# Antibody substitutions against a NifU C-terminal domain protein

The target is the NIF system FeS cluster assembly NifU C-terminal domain-containing protein from Candidatus Uhrbacteria.

Target sequence: MLQEEMLKKIEEALVKIRPLLAQDGGDIELLSFDPGTQMVTVRFLGACQGCPMAQFTLQRIIKTTIQESCPFVTDVILNP

Starting antibody Fv, numbered sequentially along each chain: VH: EVQLLESGGGLVQPGGSLRLSCAASGFTVDSQSMNWVRQAPGKGLEWVSSISASRGSTYYADSVKGRFTISRDNSKNTLYLQMNSLRAEDTAVYYCAGFSLFSVMDVWGQGTTVTVSS VL: DIQMTQSPSSLSASVGDRVTITCRSSQRSGLNINWYQQKPGKAPKLLIFVLDTLQSGVPSRFRGSGSETDFTLTISGLQPEDSATYYCQQFNPYPNTFGGGTKVEIK

Here is the predicted structure of the unmutated complex.
């Protein structure tokens, strides 16, 4: 699978997450996917900052959602 | 201290209209998802409508689409539910509720009763 | 729309019992499940959010679990104050569907 195709599948998974983040005034952006480690890096946007408990819960939902349709992803990293 | 207080319920004839209000204190109504949830007498909970914090995107249950409108007035810190073309099956206690993953809030009002009857 | 089928509709148990309430979604719901407790004449109270995370102030005898479409609320060591109706809810995607409820009574 080409890296461009992998990025497209990851972005499609993020579309499922954005309505949840929008409920609290936030959003998410895909920064990168490293094909060597198979890690995805994302950044929270808007009102998704400032609370470690909320970030932990959101990262868990995001990782699970991505891995369901993108099983090649090993982990999801939050970058400020 | 965080509180929600509903008002505007009452007795109305089928085909009539009511507007419910939910006054918020201790937080701003545009800072999190705000919801209306209803409970008919002796029945379970039914989600009615939501408005998002950010741009105020609105969502409705199929049973109320086209008849109910959720809105908010940030200057009064108040959530509204405009209910038109009311039917007997809209009879319920209406709760206003907020939830936020950032602060893990679970705020419910005490409810206001709407009775639709001839 | 996602349907949430909750069972049993009611149960009766003794103080100290382990109680299990199940909820099944018609579509994959993953982690997007909350559980609520409601006592007569009161507004619902959030117990558990995002599958298995306890809300602040909720006793540790409450536990949420499940995967994909099958979800469980467990009360280990039932107490008299747990007499209530319990609801599951899926919260993404819309609509935010509740289960039909489970009434828990103390023998």
């Amino acid at each position: 699978m080409l890296q461009e195709e992998m990025l497209k599948k990851i972005e499609e998974a993020l579309v499922k997450i954005r309505p949840l983040l929008a409920q609290d005034g936030g959003d998410i952006e895909l920064l990168s996917f490293d094909p060597g480690t198979q890690m995805v890096t994302v950044r929270f946007l808007g009102a998704c900052q400032g609370c470690p408990m909320a970030q932990f819960t959101l990262q868990r939902i995001i990782k699970t959602t991505i891995q369901e349709s993108c099983p090649f992803v090993t982990d999801v990293i939050l970058n400020p | 201290e965080v509180q929600l207080l509903e008002s505007g319920g009452g007795l109305v004839q089928p085909g009539g209209s009511l507007r419910l209000s939910c006054a918020a204190s201790g937080f701003t109504v545009d800072s999190q998802s705000m919801n209306w949830v209803r409970q008919a007498p002796g029945k379970g909970l039914e989600w009615v409508s939501s408005i998002s914090a950010s741009r105020g995107s609105t969502y409705y249950a199929d049973s109320v689409k086209g008849r109910f409108t959720i809105s908010r007035d940030n200057s009064k810190n108040t959530l509204y539910l405009q209910m038109n073309s009311l039917r007997a099956e809209d009879t319920a206690v209406y709760y206003c509720a907020g939830f936020s993953l950032f602060s893990v809030m679970d705020v419910w009002g005490q409810g206001t009763t709407v009775t639709v009857s001839s | 729309d996602i349907q949430m089928t909750q069972s049993p509709s009611s149960l009766s148990a003794s103080v100290g019992d382990r109680v299990t309430i199940t909820c099944r979604s018609s579509q994959r719901s993953g982690l997007n499940i909350n559980w609520y407790q409601q006592k007569p004449g009161k507004a619902p109270k959030l117990l558990i959010f995002v599958l298995d995370t306890l809300q602040s102030g909720v006793p540790s005898r409450f536990r949420g679990s499940g995967s994909e479409t099958d979800f469980t609320l467990t009360i280990s060591g039932l107490q008299p104050e747990d007499s209530a109706t319990y609801y599951c809810q899926q919260f993404n995607p819309y609509p935010n569907t509740f289960g039909g409820g489970t009434k828990v009574e103390i023998k």

All structures here are computed, so every binding effect is a prediction rather than a measurement.

## Mutant 1

How do heavy S54A, heavy S100D and light Y94N affect the bound state?

Prediction: It is greatly destabilised relative to the starting design, our first incumbent. No reliable pose emerges. Light Y94 originally hydrogen-bonds to target Q23, while the heavy serines graze target G25 and D24. Aspartate beside D24 may bring charge repulsion.

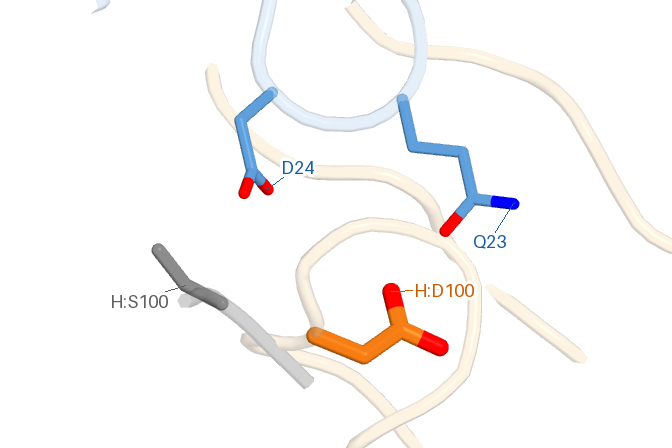
Heavy S100D overlaid on the incumbent's pose near target Q23 and D24, with the old side chain gray, the new orange and the target blue. Only one of the repeated predictions is pictured each time, with dashes for its possible hydrogen bonds; the text counts only contacts that most of the models share.

## Mutant 2

Are heavy S33T, heavy L101H and light N92V an upgrade?

Prediction: No, a large downgrade, with no dependable pose. In the incumbent, heavy S33 bonds backbone to backbone with target Q23, and light N92 bonds to target K16's backbone. Heavy L101 lies against target L20 and L58, a greasy surface that may suit histidine poorly.

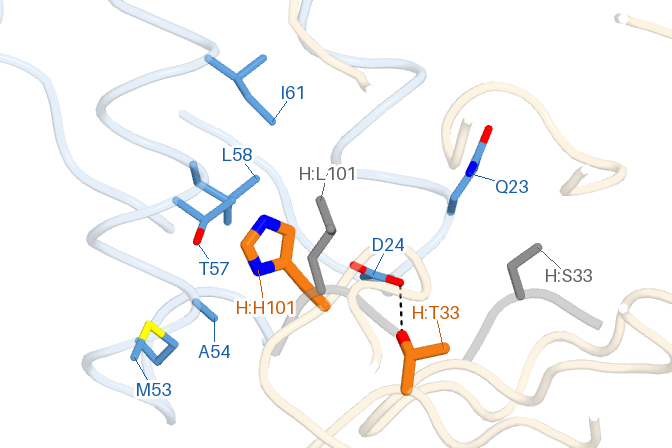
Heavy L101H and S33T near target Q23, D24 and L58.

## Mutant 3

Is binding preserved, improved or reduced following heavy S52P, heavy F102S and light N32I?

Prediction: Sharply reduced, and the placement is uncertain. Heavy S52 originally touches target Q23, and light N32 skims target I61. Heavy F102, in CDR-H3, covers target D24, A47, C48, A54 and L58, probably too much surface for serine.

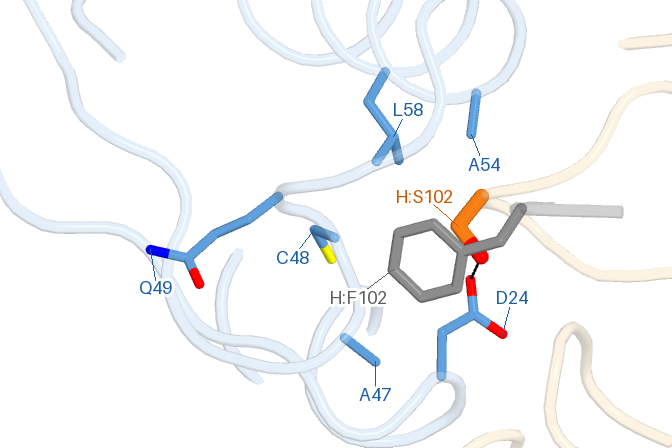
Heavy F102S near target D24, A47, C48, A54 and L58.

## Mutant 4

Is the mutant with heavy T28P, heavy F102G and light N92S a worse binder than the incumbent?

Prediction: Yes, far worse, without a trustworthy pose. Heavy T28 has no lasting contact to lose. Glycine removes the heavy F102 side chain entirely, and serine may not reach light N92's partners, target K16 and L20.

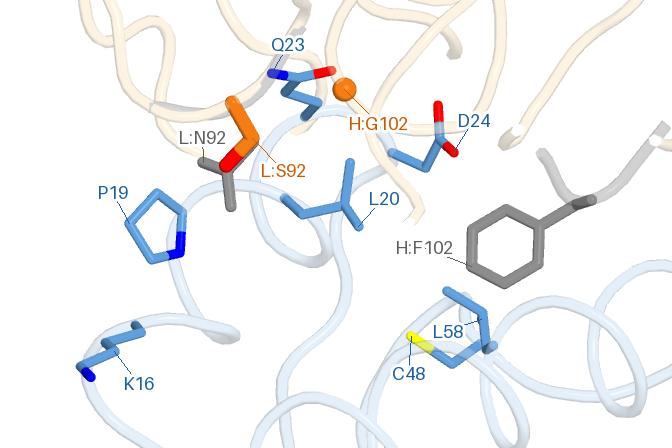
Heavy F102G and light N92S overlaid on the incumbent's pose near target K16, L20, D24 and C48.

## Mutant 5

Do heavy A53R, heavy S100D and light F91L weaken binding?

Prediction: Yes, greatly, and the complex is poorly defined. Heavy A53 in CDR-H2 sits against target D24 and bonds to Q23's backbone, perhaps leaving little room for arginine. Light F91 loses the ring that meets target L20, and aspartate again neighbours target D24.

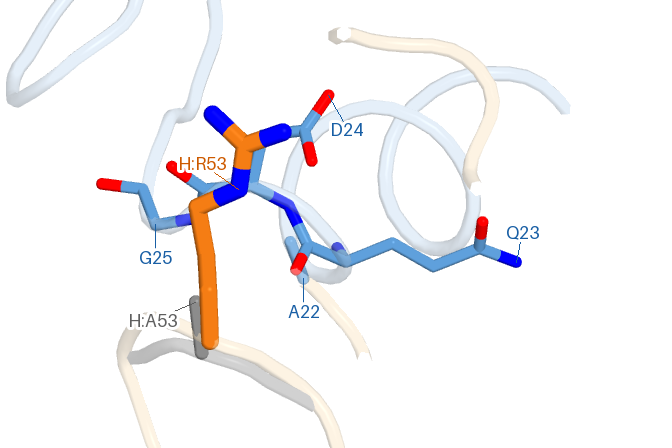
Heavy A53R overlaid on the incumbent's pose near target A22, Q23, D24 and G25.

## Mutant 6

What do heavy F102M, light G30S and light N96W do to the bound state?

Prediction: They stabilise it, making this the incumbent. Flexible, nonpolar heavy M102 keeps phenylalanine's contacts except target L58 and adds a backbone hydrogen bond to target D24. Light S30's hydroxyl bonds to target E68, which glycine only brushed, and light W96 just reaches target Q23. Their separate contributions are unknown.

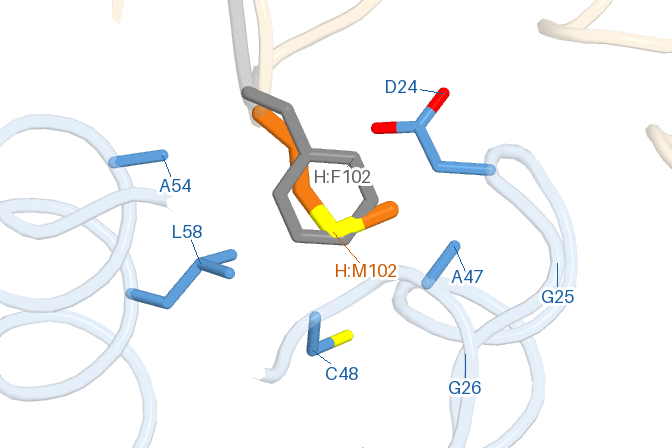
Heavy F102M near target D24, A47, C48 and A54.

## Mutant 7

Do heavy S54A, heavy L101I and light Y94W amount to an upgrade?

Prediction: No, a downgrade. Heavy I101 keeps leucine's contacts, while heavy A54 loses a faint touch on target G25. Light W94 still rests against target Q23 but lacks tyrosine's hydrogen bond, a plausible cost of removing the hydroxyl.

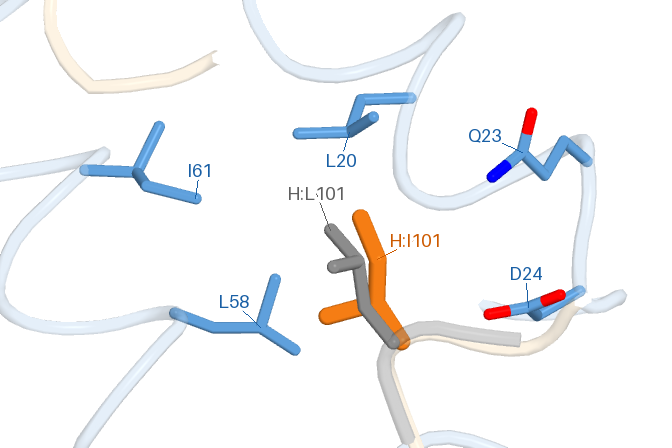
Heavy L101I near target L20, D24 and L58.

## Mutant 8

Do heavy A53L, heavy S100T and light R28S preserve, improve or reduce binding?

Prediction: They reduce it. Heavy L53 loses the backbone bond to target Q23. Heavy S100 hydrogen-bonds to target D24 in the incumbent, but threonine hardly touches it, and heavy M102's bond there disappears too. Light S28 gives up arginine's salt bridge to target E68.

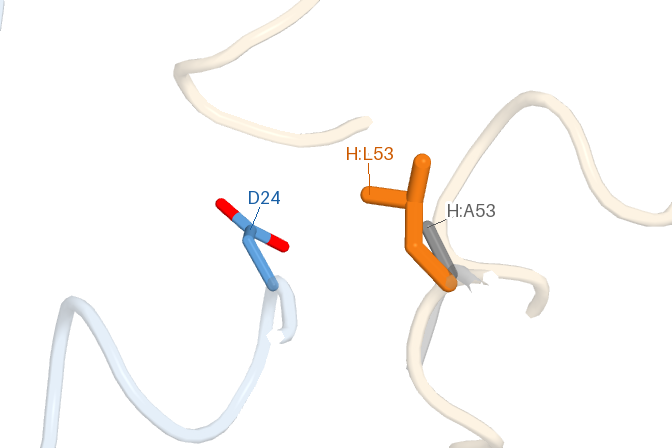
Heavy A53L near target D24, with the incumbent overlaid on the new pose.

## Mutant 9

Does the mutant with heavy S52D, heavy S103Q and light N92L bind worse than the incumbent?

Prediction: No, better, and it becomes the incumbent. Heavy D52 reaches target A22 as well as Q23, and heavy A53 and S54 gain backbone bonds to A22. These may outweigh lost packing on target L58 and Q23. Light L92 keeps asparagine's contact with target L20, now nonpolar on both sides. Heavy 103 has no steady contact before or after.

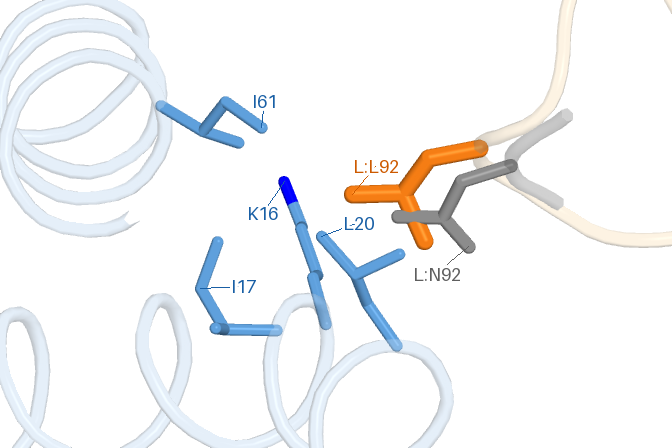
Light N92L near target K16, I17, L20 and I61.

## Mutant 10

Do heavy S31I, heavy S33R and light R28Y make a weaker binder?

Prediction: Yes, much weaker. Heavy I31 still only grazes target D24, and light Y28 still meets target E68. Heavy R33 adds a backbone bond to D24, but CDR-H2 loses its bonds to target A22. Arginine's bulk may displace that loop.

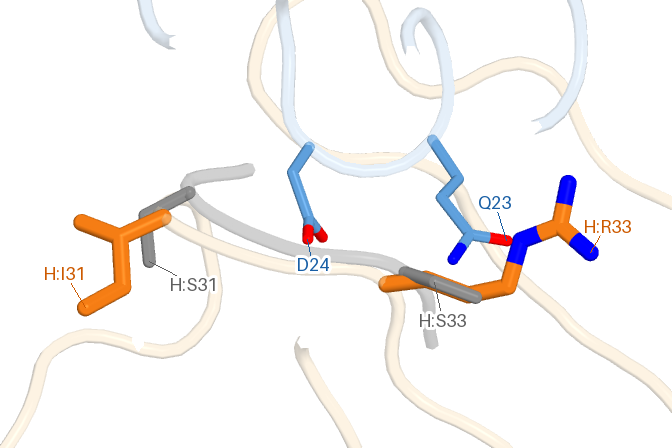
Heavy S33R and S31I near target Q23 and D24.

## Mutant 11

How does the bound state respond to heavy Q32R, S33R and L101Y?

Prediction: It is strongly destabilised. Heavy 32 stays peripheral, heavy R33 holds target Q23, and heavy Y101 keeps leucine's contacts with target L20 and D24. The backbone bonds to target A22 vanish again, casting suspicion on the repeated S33R.

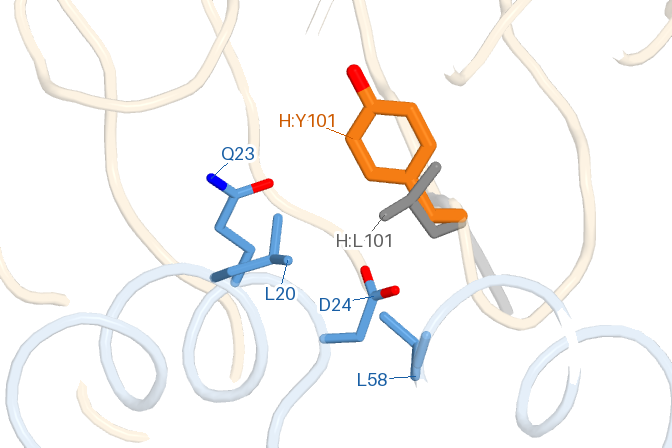
Heavy L101Y near target L20, Q23, D24 and L58.

## Mutant 12

Are heavy L101F, light L31V and light Y94L an upgrade?

Prediction: No, a downgrade. Heavy F101 trades target L20 for T57, L58 and I61. Shorter light V31 keeps target I61 but loses R60 and T64, and light L94 cannot hydrogen-bond to target Q23. Light S30 gains a bond to target T64, while heavy S100 loses its bond to D24.

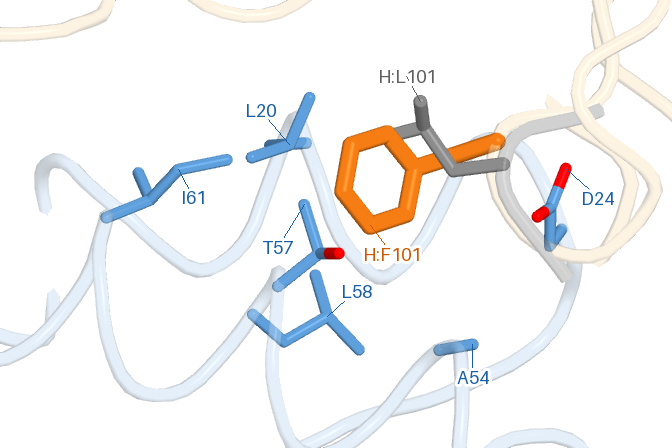
Heavy L101F near target L20, T57, L58 and I61.

## Mutant 13

Is binding preserved, improved or reduced after heavy S33I, heavy S100R and light S30E?

Prediction: Greatly reduced. Heavy I33 keeps serine's contacts, but heavy R100 touches target D24 without a hydrogen bond, despite their opposite charges. Light E30 swaps the bond to target E68 for contact with T64, possibly through repulsion. Light Y94's bond to target Q23 also goes.

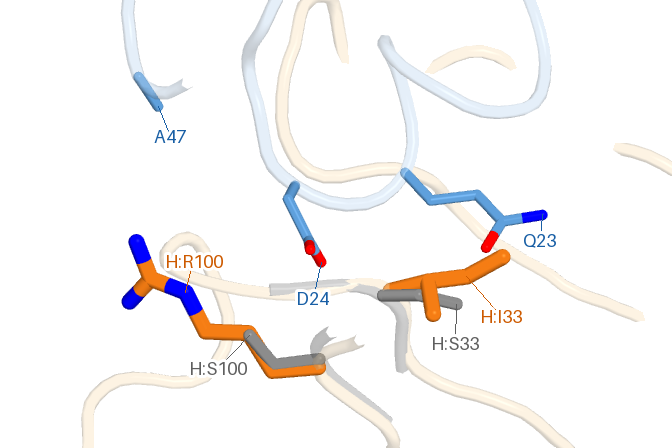
Heavy S33I and S100R near target Q23, D24 and A47.

## Mutant 14

Is the mutant with light L31R, F91L and Y94N worse at binding than the incumbent?

Prediction: Yes, far worse, with no convincing pose. Light L31 lies on target R60, I61 and T64, where arginine could meet a like charge. CDR-L3 also loses the rings that contact target P19, L20, Q23 and I61.

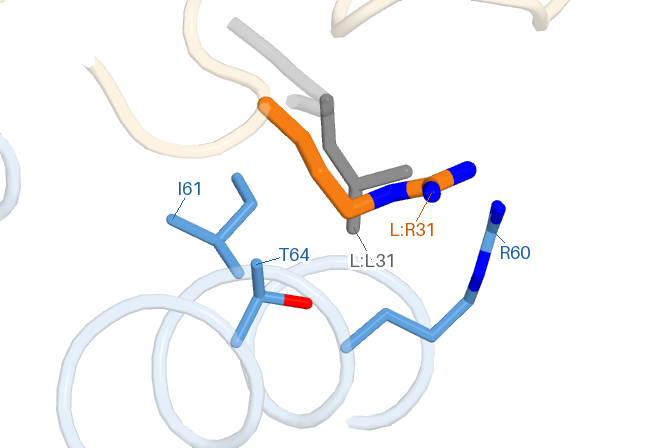
Light L31R near target R60, I61 and T64.

## Mutant 15

Do heavy D52W, heavy S100Y and light F91Y weaken binding?

Prediction: Yes, severely. Heavy W52 reaches target P19, but its neighbours lose their backbone bonds to target A22, suggesting crowding. Heavy Y100 touches target D24 without serine's hydrogen bond, and light Y91 loses target I61. Added packing on target L58 does not compensate.

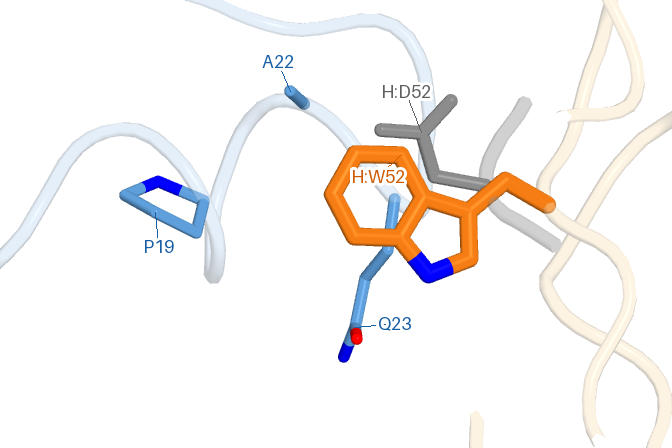
Heavy D52W near target P19, A22 and Q23.

## Mutant 16

What is the impact of heavy L101K, light R28N and light F91Y on the bound state?

Prediction: It is greatly destabilised. Light N28 barely reaches arginine's partner, target E68, and light Y91 again loses target I61. Heavy K101 keeps leucine's contacts, so contacts explain the size of the drop poorly. Placing charge against target L20 may be costly.

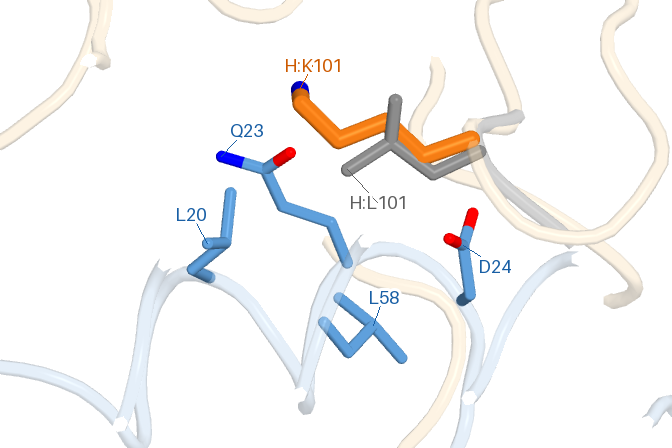
Heavy L101K near target L20, Q23, D24 and L58.

## Mutant 17

Are heavy S100D, light D52M and light Y94H an upgrade?

Prediction: No, a large downgrade, with no credible pose. Methionine cannot form light D52's salt bridge to target R60. Aspartate again faces target D24, and histidine may fall short of light Y94's partners, target P19 and Q23.

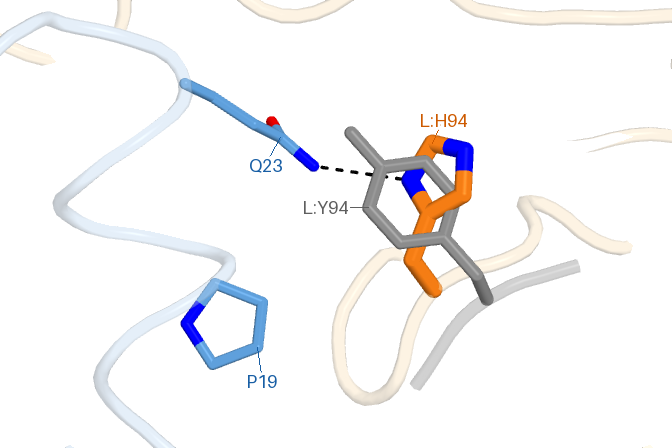
Light Y94H near target P19 and Q23.

## What the target wants

Mutant 9 is the best design, carrying heavy S52D, F102M and S103Q with light G30S, N92L and N96W. It is predicted to bind far better than the start, with moderate confidence in its interface.

Final sequence: VH: EVQLLESGGGLVQPGGSLRLSCAASGFTVDSQSMNWVRQAPGKGLEWVSSIDASRGSTYYADSVKGRFTISRDNSKNTLYLQMNSLRAEDTAVYYCAGFSLMQVMDVWGQGTTVTVSS VL: DIQMTQSPSSLSASVGDRVTITCRSSQRSSLNINWYQQKPGKAPKLLIFVLDTLQSGVPSRFRGSGSETDFTLTISGLQPEDSATYYCQQFLPYPWTFGGGTKVEIK

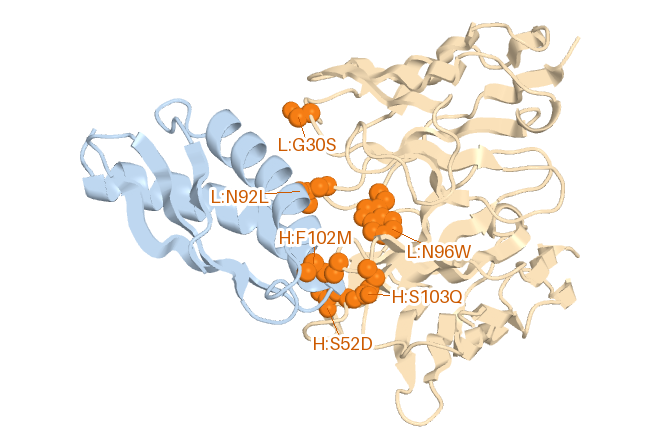
The final complex, with the target pale blue, the binder pale orange and substituted side chains as orange spheres.

Because substitutions come in groups, each preference is an inference. Around target A22, Q23 and D24, the predictions favor a hydrogen-bond network: compact heavy S33, A53 and S54 beside D52, the hydroxyls of heavy S100 and light Y94, and the backbone of heavy L101 and M102.

They favor nonpolar side chains on the neighbouring surface: heavy M102 at target A47, C48 and A54, heavy L101 and light F91 and L92 at target L20, and light L31, V50 and F91 at target I61. Light D52 complements target R60, while light R28 and S30 meet target E68.

The predictions disfavor bulk at heavy 33, 52, 53 and 100, tiny residues at heavy 102, polar groups at heavy 101 or light 91, and like charges facing target D24, R60 or E68.